Side-chain preferences of a minibinder against an LpxR family protein

The target is a lipid A deacylase LpxR family protein from Sphingobacterium, and the sequence used may be one domain of it. Its binding site is a stretch of β-strands with their adjoining loops, which a helical minibinder of 66 residues meets through its first two helices. Every structure and outcome here comes from computation, not from an assay.

Target sequence: MLFKINRFICRFSIGFVVFTMFLSSAFSQERLPHLLEFQSDNDVYLMNGQDRYYTNGLIVTYSVPLQQKSDRRTDILSFQLGHQLYNGIEVQAGNSLYWDRPSTAYLFLNGEFQRVYGDEWVWTAKAEVNVIGKGAKGKEVQKYVHRLLSMYEVESWASELNTSVGADVESKLSKKIWRSTSNKLELSGGGTLRAGMAFSHASAQVTLRFGKLADYYTSHFTKTGGFLNTDNEYYLFYTPSYTYQLYNATIQGGPFSRDKQKFYEIEPYIMKHYIGGAWSNRKIYVDAGFVFNTKEGKKMYSNHQYGTIRLGLRF

Starting binder sequence: MSIFEHFFMFFKEQRRQDLFYALWKQGKISGDELELYIRVYNEGTATPEEREYFFRVMKKYLGDLL

The two are predicted to dock like this:
């Protein structure tokens, strides 16, 4: 919108021809304060024939910077809407059917506040409302995705959880630990705490990045890129993480639902490996990678993995 | 265990899991044997007799992956 207005102003030539170049130059240096992100997760992106456990995710995020209160602090407000699908294996064992986790969607809407301190720390706080089970429309979304991808296999939703509405809060603290003198290699890390009706857990993670890196606090990696005309970035990354899981409604059902009487046991410890690459310029960024998870439930047959792609548009 | 060793163990487990799942899809392994796999490797609830049966029978299919 704003760039079109500037161009129309220039076209009008309103007797300000002598100032047009000056105005155009001034507007070309302005921040791009809006960020719209689209994320697609799918286990078929690995092309290994798996179509189970975390099978599909679609997430949209809108972010804006808040008025800066100090020279060494950037505050960002984000809103996120997402939908994730989970399916177990259905197996005939003896005279009964067996599922190694229930089928369910997880529909969520959250607000996130992020504070980036000077050059060292990032703090994030999130509040979320969510829906698990039939009310999240997992079967309907899976049918659409399978039709779109020409994957017309019959999935069993007989184990689908009952509808449960919930609320969750989350806090994350991260820090740049070290960066090489060449600015091509960086180690960062932190921890996450989540308490909620959908998920309760504590995690620790570190990230190694290699490539052409912007400053930590102005990077796409910290979500601040593009607000300050950040240089182009491109890098590979590896994020191992370790999670102590206390509650997982996608396995156990909601805390006040009748599904608790049909409990599957969760794994208390989860290891995750996230490997990928990222590229960005002033207006567009892309990252993509693969996530490799250990089992989230004790009865789950196997570890699992998925591909993830994220596109960000600044304006 | 180092992060590298954990990462390699993930993929070793994945190979065994993928092969055993494929044998089940082909009908060479029953649903009962898939459930027994879970009791042997994941839950640790298989009896000594069940474990002996599992390893004896599955050696011909899985070999060194067991």
């Amino acid at each position: 919108m704003l760039f079109k207005i500037n161009r129309f102003i220039c076209r009008f030539s309103i007797g300000f021809v002598v100032f047009t170049m000056f105005l155009s130059s001034a507007f070309s240096q302005e921040r791009l304060p809006h960020l719209l992100e689209f994320q697609s997760d799918n286990d078929v992106y690995l092309m290994n024939g798996q179509d189970r456990y975390y099978t599909n995710g679609l997430i949209v995020t809108y972010s804006v910077p808040l008025q800066q209160k100090s020279d060494r602090r950037t505050d960002i407000l984000s809103f996120q809407l997402g939908h994730q699908l989970y399916n177990g294996i259905e197996v005939q064992a003896g005279n009964s059917l067996y599922w190694d986790r229930p089928s369910t969607a997880y529909l969520f809407l959250n607000g996130e506040f992020q504070r980036v301190y000077g050059d060292e720390w990032v703090w994030t706080a999130k509040a979320e409302v969510n829906v698990i089970g039939k009310g999240a429309k997992g079967k309907e979304v899976q049918k659409y995705v399978h039709r779109l991808l020409s994957m017309y296999e019959v999935e069993s939703w007989a184990s689908e959880l009952n509808t449960s509405v919930g609320a969750d809060v989350e806090s994350k603290l991260s820090k740049k630990i070290w960066r090489s003198t060449s600015n091509k290699l960086e180690l960062s890390g932190g921890g996450t705490l989540r308490a909620g009706m959908a998920f309760s857990h504590a995690s620790a993670q570190v990230t190694l990045r290699f490539g052409k890196l912007a400053d930590y606090y102005t990077s796409h990696f910290t979500k601040t890129g593009g607000f300050l005309n950040t240089d182009n970035e491109y890098y590979l990354f590896y994020t191992p993480s370790y999670t102590y899981q206390l509650y997982n409604a996608t396995i156990q059902g909601g805390p006040f639902s009748r599904d608790k009487q049909k409990f599957y046991e969760i794994e208390p410890y989860i290891m995750k490996h996230y490997i990928g690459g990222a590229w960005s310029n002033r207006k567009i960024y892309v990252d993509a990678g693969f996530v490799f998870n250990t089992k989230e439930g004790k009865k789950m047959y196997s570890n699992h993995q998925y591909g993830t792609i994220r596109l960000g548009l600044r304006f | 265990m180092s992060i590298f060793e954990h990462f390699f163990m993930f993929f070793k487990e994945q190979r065994r899991q993928d092969l055993f799942y494929a044998l089940w899809k082909q009908g060479k392994i029953s649903g009962d044997e898939l459930e027994l796999y879970i009791r042997v490797y994941n839950e640790g609830t298989a009896t000594p007799e069940e474990r002996e049966y599992f390893f004896r029978v599955m050696k011909k299919y899985l070999g060194d992956l067991l």

In the starting complex, binder helix 1 runs from target strand residues P240, M271 and H273, past F292, to the loop bearing Y301, and on toward Q50, R52 and I89. Helix 2 lies beside target V91, A93 and the loop from K295 to Y301. Each mutant is made from, and compared with, the working design, meaning the best-ranked sequence up to that point.

1. The first mutant changes I to P at position 3 and E to D at position 35. Binder I3, near the start of helix 1, rests on target P240, and E35 in helix 2 rests on target A93. The mutant is classified as strongly affinity-enhancing in the prediction and becomes the working design. P3 reaches target M271 as well as P240, while D35 stays on A93. Binder F4 and F7 now meet target Y238, and H6 meets target H273. Proline suits the first turn of a helix and may seat this end closer to the strands, although neither change is tested alone.

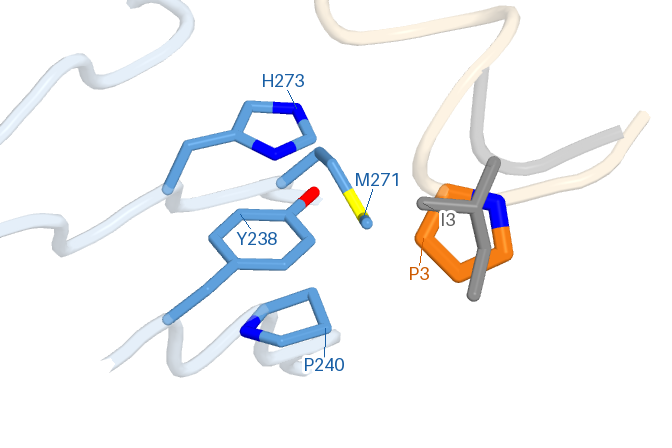
I to P at position 3, with the old side chain in gray, the new one in orange, and target Y238, P240, M271 and H273 in blue. Each close-up shows one of several predicted models, with close polar atoms joined by dashes; the text follows the consensus of the predictions, so the two can differ.

2. This mutant pairs F to H at position 4 with N to V at position 42. Binder F4 lies against target Y238, and N42 hydrogen-bonds to the backbone of target Y301. For binding to the target, the pair is predicted to be harmful, and it is set aside. H4 only grazes Y238, and several contacts at the start of helix 1 disappear. V42 leans on Y301 and bonds through its backbone to target K295, but its side chain cannot replace the amide's hydrogen bond. Either loss could account for the decline.

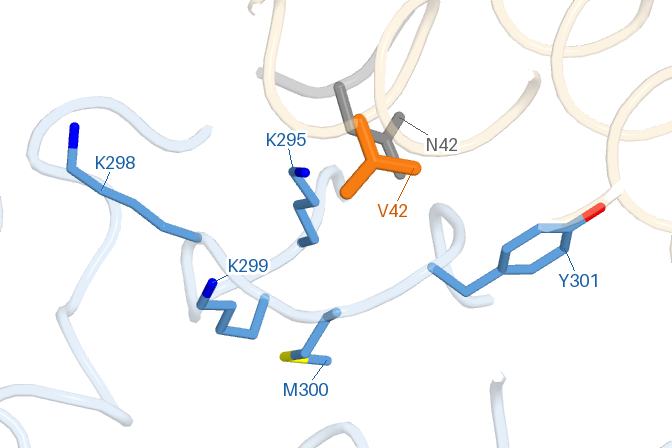
N to V at position 42, beside target K295, K299, M300 and Y301.

3. The changes are Y to R at position 21 and E to R at position 43. Binder Y21 sits against target I89 and Y301, while E43 forms a salt bridge with target K299. The computed effect on binding is strongly unfavorable, so the working design stands. R21 keeps the tyrosine's partners and bonds to the backbone of target E90, but lies close to target R52, and R43 now faces K299. Placing positive charge beside two basic target residues is the likely cost.

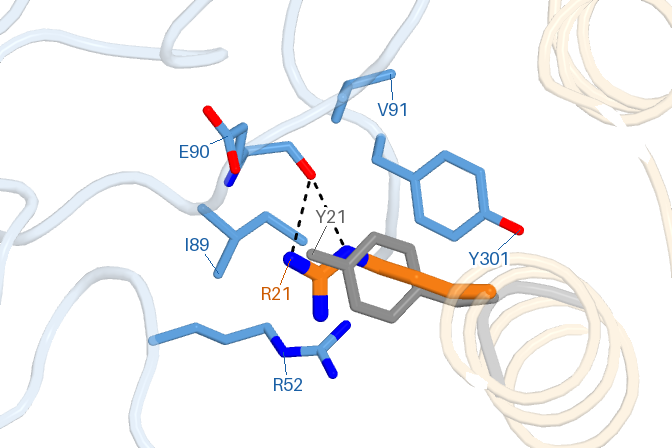
Y to R at position 21, among target R52, I89, E90 and Y301.

4. Here F to R at position 11 accompanies D to F at position 18. Binder F11 contacts target F292, and D18 only brushes target Q50 in the working design. Following these changes, predicted binding is essentially unaltered, and neither is kept. R11 trades the aromatic contact for a hydrogen bond to target Q305, while F18 skims target Q50 and Y301. Both positions seem tolerant in this setting, unless opposing effects cancel.

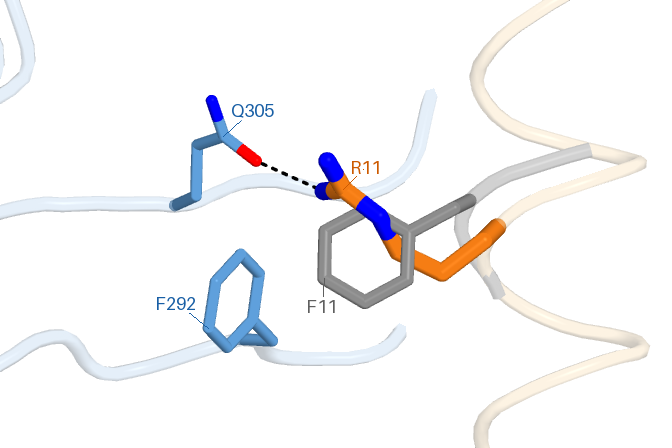
F to R at position 11, near target F292 and Q305.

5. The mutant carries F to L at position 4 and Y to F at position 37. The original rings lie on target Y238 and Y301, respectively. Its predicted classification is affinity-neutral, which leaves the working design in place. L4 and F37 keep the same partners, suggesting that an aliphatic side chain can serve at position 4 and that the hydroxyl of binder Y37 contributes little.

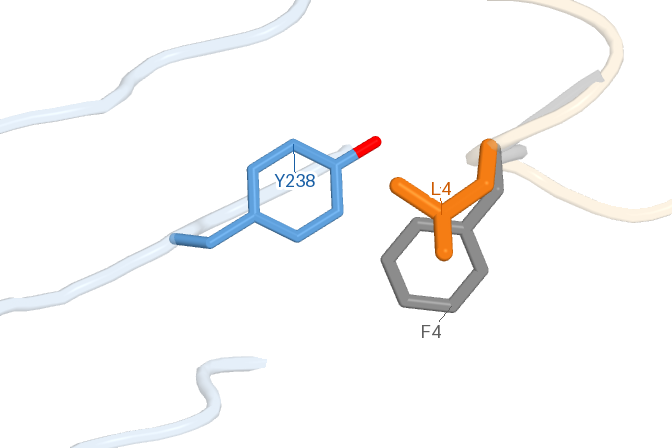
F to L at position 4, next to target Y238.

6. Y to R at position 21 is now combined with Y to F at position 37. Both binder tyrosines contact target Y301, and Y21 also meets target I89. The combination is expected to harm binding and is not retained. R21 again approaches target R52, while F37 stays on Y301. Because F37 is tolerated in mutant 5, repulsion between the arginines is the probable cause. The decline is smaller than in mutant 3, which hints that reversing the charge at position 43 carries its own penalty.

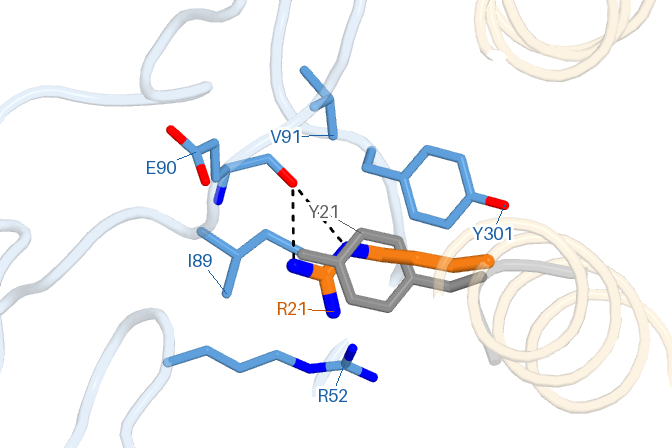
Y to R at position 21, with target R52, I89, V91 and Y301.

7. This mutant changes P to M at position 3 and Q to A at position 14. Binder P3 nestles against target P240 and M271, whereas Q14 is barely within reach of target Q305. The modelled effect on binding is highly unfavorable, and both changes are dropped. Neither new residue holds a stable contact. Binder F4 also leaves target Y238, and H6 loses its packing and hydrogen bond with target H273. These losses cluster around position 3, pointing to the proline's removal, though a contribution from A14 cannot be excluded.

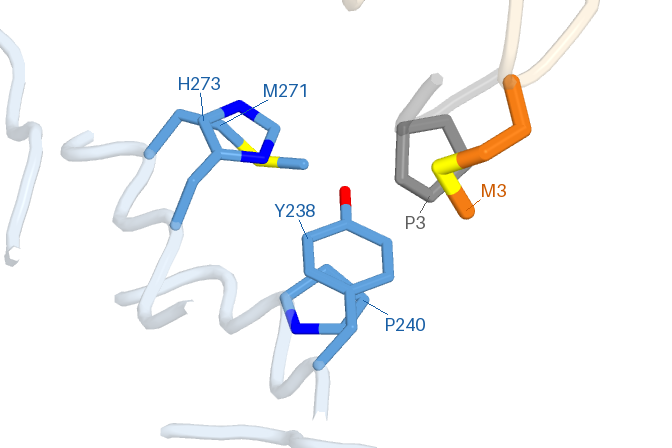
P to M at position 3, with target Y238, P240, M271 and H273.

8. P to Y at position 3 comes with G to R at position 31. Binder P3 contacts target P240 and M271, and G31 in helix 2 grazes target Q92. After these changes, predicted binding is greatly reduced, and the working design is unchanged. The mutant cannot be placed reliably on the target, so no contacts explain the result. Read with mutant 7, it suggests that larger side chains are poor substitutes for proline here.

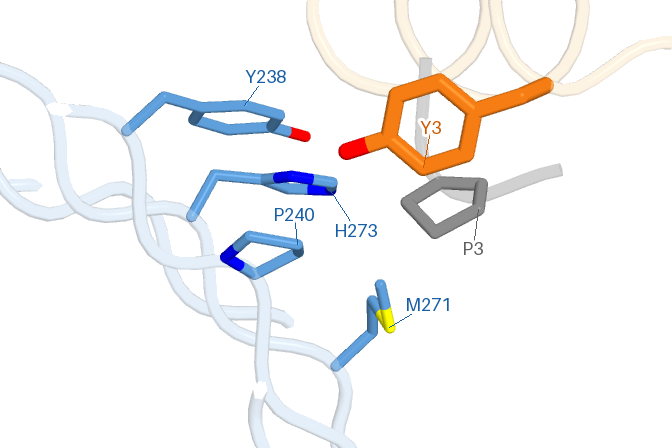
P to Y at position 3, with the mutant laid onto the working design's pose beside target Y238, P240, M271 and H273.

9. The changes are F to Y at position 10 and F to Y at position 20. Binder F10 lies among target F292, N293, T294 and N303, while F20 lightly touches target Y301. The prediction classifies this mutant as affinity-enhancing, and it becomes the working design. Y10 keeps the ring's contacts and adds hydrogen bonds to target Q305 and the backbones of N293 and H304. Y20 settles more fully on Y301. A hydroxyl appears to suit the polar surroundings of position 10, but the gain cannot be assigned to one change.

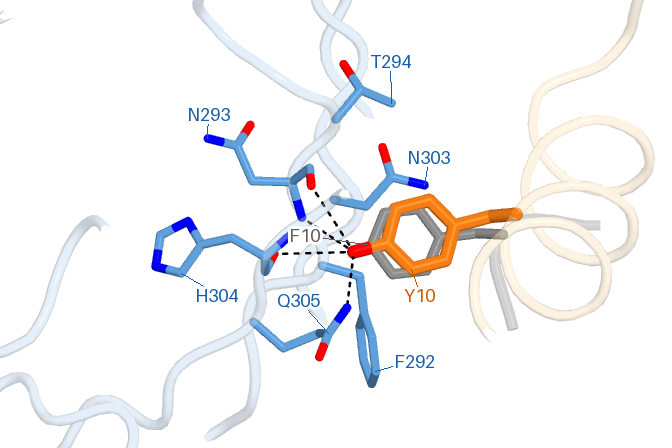
F to Y at position 10, among target F292, N293, T294, N303, H304 and Q305.

10. This mutant pairs R to P at position 16 with D to E at position 18. Binder R16 and D18 make only glancing contact with target Y301 and Q50, respectively. For binding, the pair is computed to be harmful, and it is discarded. E18 gains a hydrogen bond to Q50 and a salt bridge with target R52, while P16 has no lasting partner. Binder Q17 loses its bond to the backbone of target N303, and F7 leaves target I275. A proline in mid-helix probably distorts helix 1 enough to outweigh the new polar contacts.

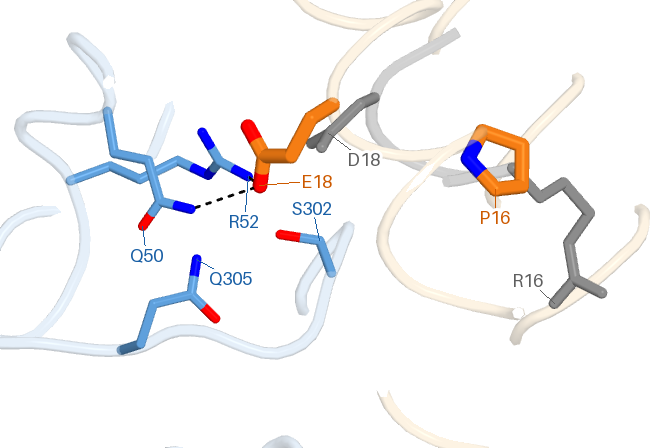
D to E at position 18 and R to P at position 16, with target Q50, R52, S302 and Q305.

11. Here F to L at position 11 joins Y to T at position 20. The outgoing rings rest on target F292 and Y301, respectively. The predicted effect on binding is favorable, and both changes enter the working design. L11 and T20 scarcely touch those partners, but binder Q14 now lies against target N303 and bonds to its backbone. Binder P3 gains contact with target Y238 as F7 loses it, and D32 releases target A93 and G94. Smaller side chains may let helix 1 settle differently, though the contacts give no clear explanation.

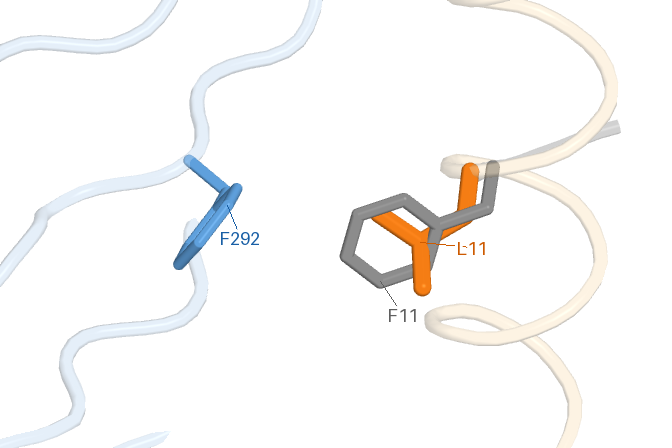
F to L at position 11, beside target F292.

12. The mutant carries F to Y at position 7 and D to L at position 18. Binder F7 covers target H273, I275 and F292, and D18 by now has a hydrogen bond to target Q50 and a salt bridge with target R52. Following the changes, modelled binding is reduced, so neither is kept. Y7 retains the same partners, whereas L18 merely rests on Q50, and binder Q14 loses its hold on target N303. Losing the polar pairing at position 18 is a plausible cause, since D18 lacks that pairing when it is replaced without cost in mutant 4. The added hydroxyl on Y7 may also contribute.

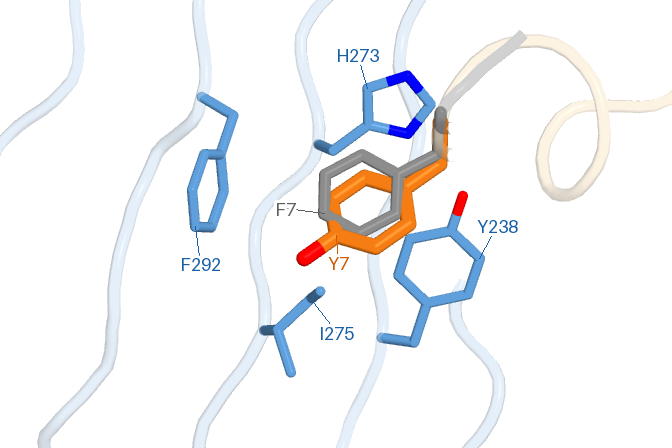
F to Y at position 7, with target Y238, H273, I275 and F292.

13. F to S at position 7 is combined with Y to F at position 37. Binder F7 spans target H273, I275 and F292, and Y37 lies on target Y301. The computed classification is strongly affinity-reducing, and the working design stands. S7 hydrogen-bonds to H273 but gives up the ring's packing, and F37 only skims Y301. The start of the binder shifts from target Y238 and P240 toward Y242. Given the tolerance of F37 in mutant 5, the loss of a large nonpolar surface at position 7 is the likelier cause.

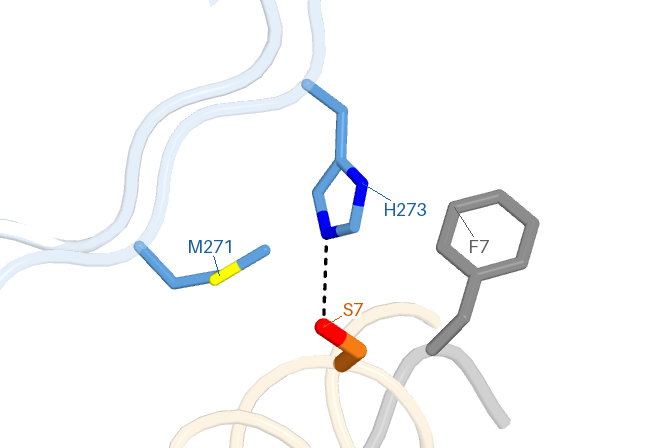
F to S at position 7, with the old binder laid onto the new pose near target M271 and H273.

14. This mutant changes G to N at position 31 and D to A at position 35, both in helix 2. Binder G31 brushes target Q92, and D35 contacts target A93. For binding, the pair is predicted to be inconsequential, and it is not carried forward. N31 lies against Q92 and A35 remains on A93, while binder W24 and L34 lose contact with target E90 and V91, respectively. The contact with A93 seems not to require an acid.

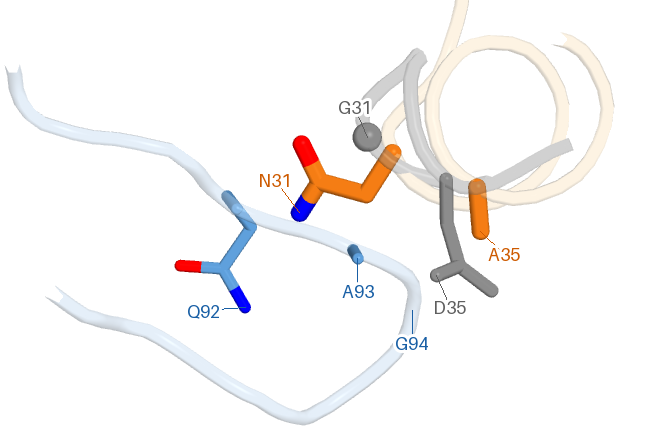
D to A at position 35 and G to N at position 31, beside target Q92, A93 and G94.

15. The changes are L to F at position 34 and R to E at position 51. Binder L34 touches target V91 and Y301, whereas binder R51, in helix 3, has no stable target partner. The expected effect on binding is essentially null, leaving the working design as it is. F34 keeps both partners and adds target Q92, and E51 stays off the interface. Binder D35 gains a hydrogen bond to target G94, while Y21 loses one to Y301. Position 34 apparently has room for a ring without profiting from it.

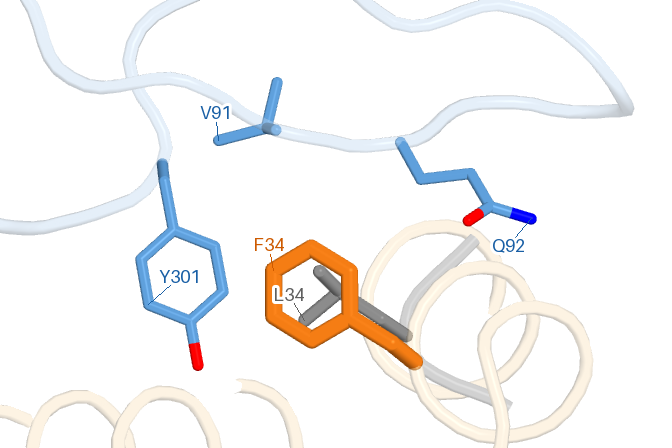
L to F at position 34, among target V91, Q92 and Y301.

16. Here F to A at position 8 accompanies Y to F at position 10. Binder F8 makes no consistent target contact, while Y10 packs around target F292 and hydrogen-bonds to N293, H304 and Q305. After these changes, computed binding is about the same, and the mutant is not adopted. A8 remains out of contact, and F10 keeps most of the packing without the hydrogen bonds. The ring therefore seems to matter more than its hydroxyl, a caution against crediting those bonds for the gain in mutant 9.

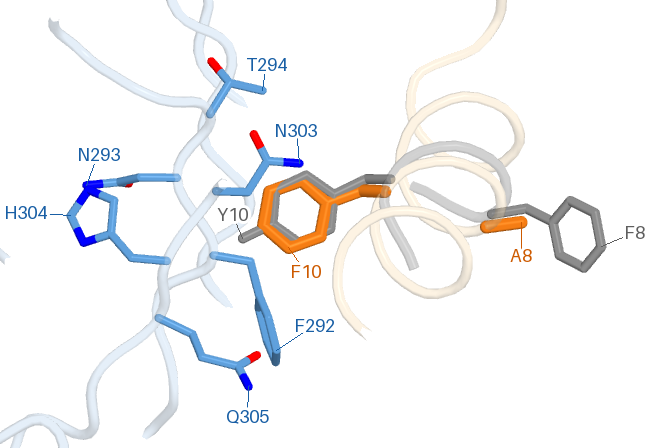
Y to F at position 10 and F to A at position 8, with target F292, N293, H304 and Q305.

17. This mutant pairs H to I at position 6 with N to L at position 42. Binder H6 lies on target M271 and H273, hydrogen-bonding to the latter, and N42 bonds to the backbone of target Y301. The prediction classifies it as strongly affinity-reducing, and it is set aside. I6 hardly reaches H273, and L42 rests on Y301 without the bond. Binder P3, F4 and L34 lose contact with target P240, Y238 and V91, respectively. Both changes replace a hydrogen-bonding side chain with a hydrocarbon, which probably explains the decline, though their shares cannot be separated.

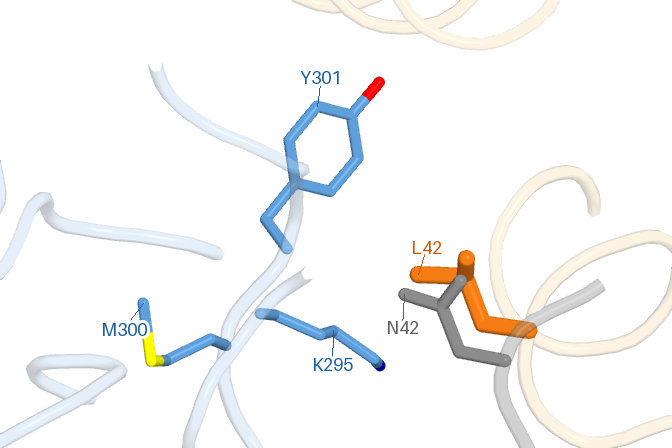
N to L at position 42, beside target K295, M300 and Y301.

The best design overall is mutant 11, which ranks far above the start in predicted binding and has a confidently modelled interface. Relative to the start, it carries I to P at position 3, F to Y at position 10, F to L at position 11, F to T at position 20 and E to D at position 35.

Final binder sequence: MSPFEHFFMYLKEQRRQDLTYALWKQGKISGDELDLYIRVYNEGTATPEEREYFFRVMKKYLGDLL

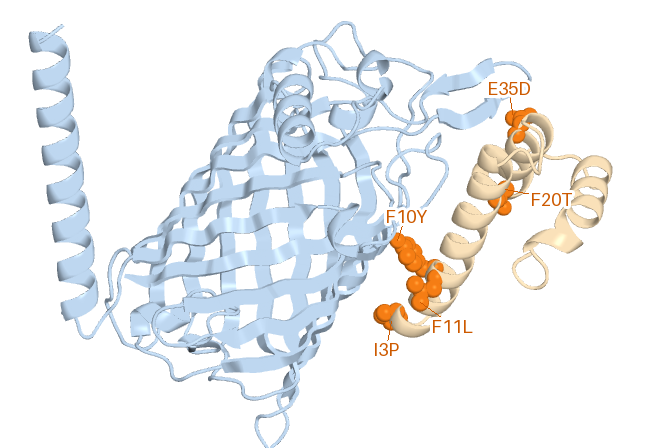
The whole final complex, with the target in pale blue, the binder in pale orange, and the side chains that differ from the start as orange spheres.

The predictions favor a binder whose first helix begins snugly against the target's strands. That means proline at position 3 by target P240, a hydrophobic residue at position 4 on Y238, histidine at position 6 bonded to H273, phenylalanine at position 7 over H273, I275 and F292, and an aromatic ring at position 10. Around target Y301, they favor tyrosine at binder position 21, a ring at 37, leucine or phenylalanine at 34, and asparagine at 42 to bond with the loop's backbone. Acids at positions 18 and 43 complement target R52 and K299. Binder Q14, Q17 and W24 also line the interface, but their individual contributions are untested.

Positions 11 and 20 accept smaller side chains, and positions 8, 35 and 51 appear permissive. Because the changes come in pairs, each of these preferences remains an inference. On that basis, the predictions argue against a bulky replacement for P3, a small polar residue at position 7, proline in the middle of helix 1, aliphatic residues at positions 6 and 42, and positive charge facing target R52 or K299.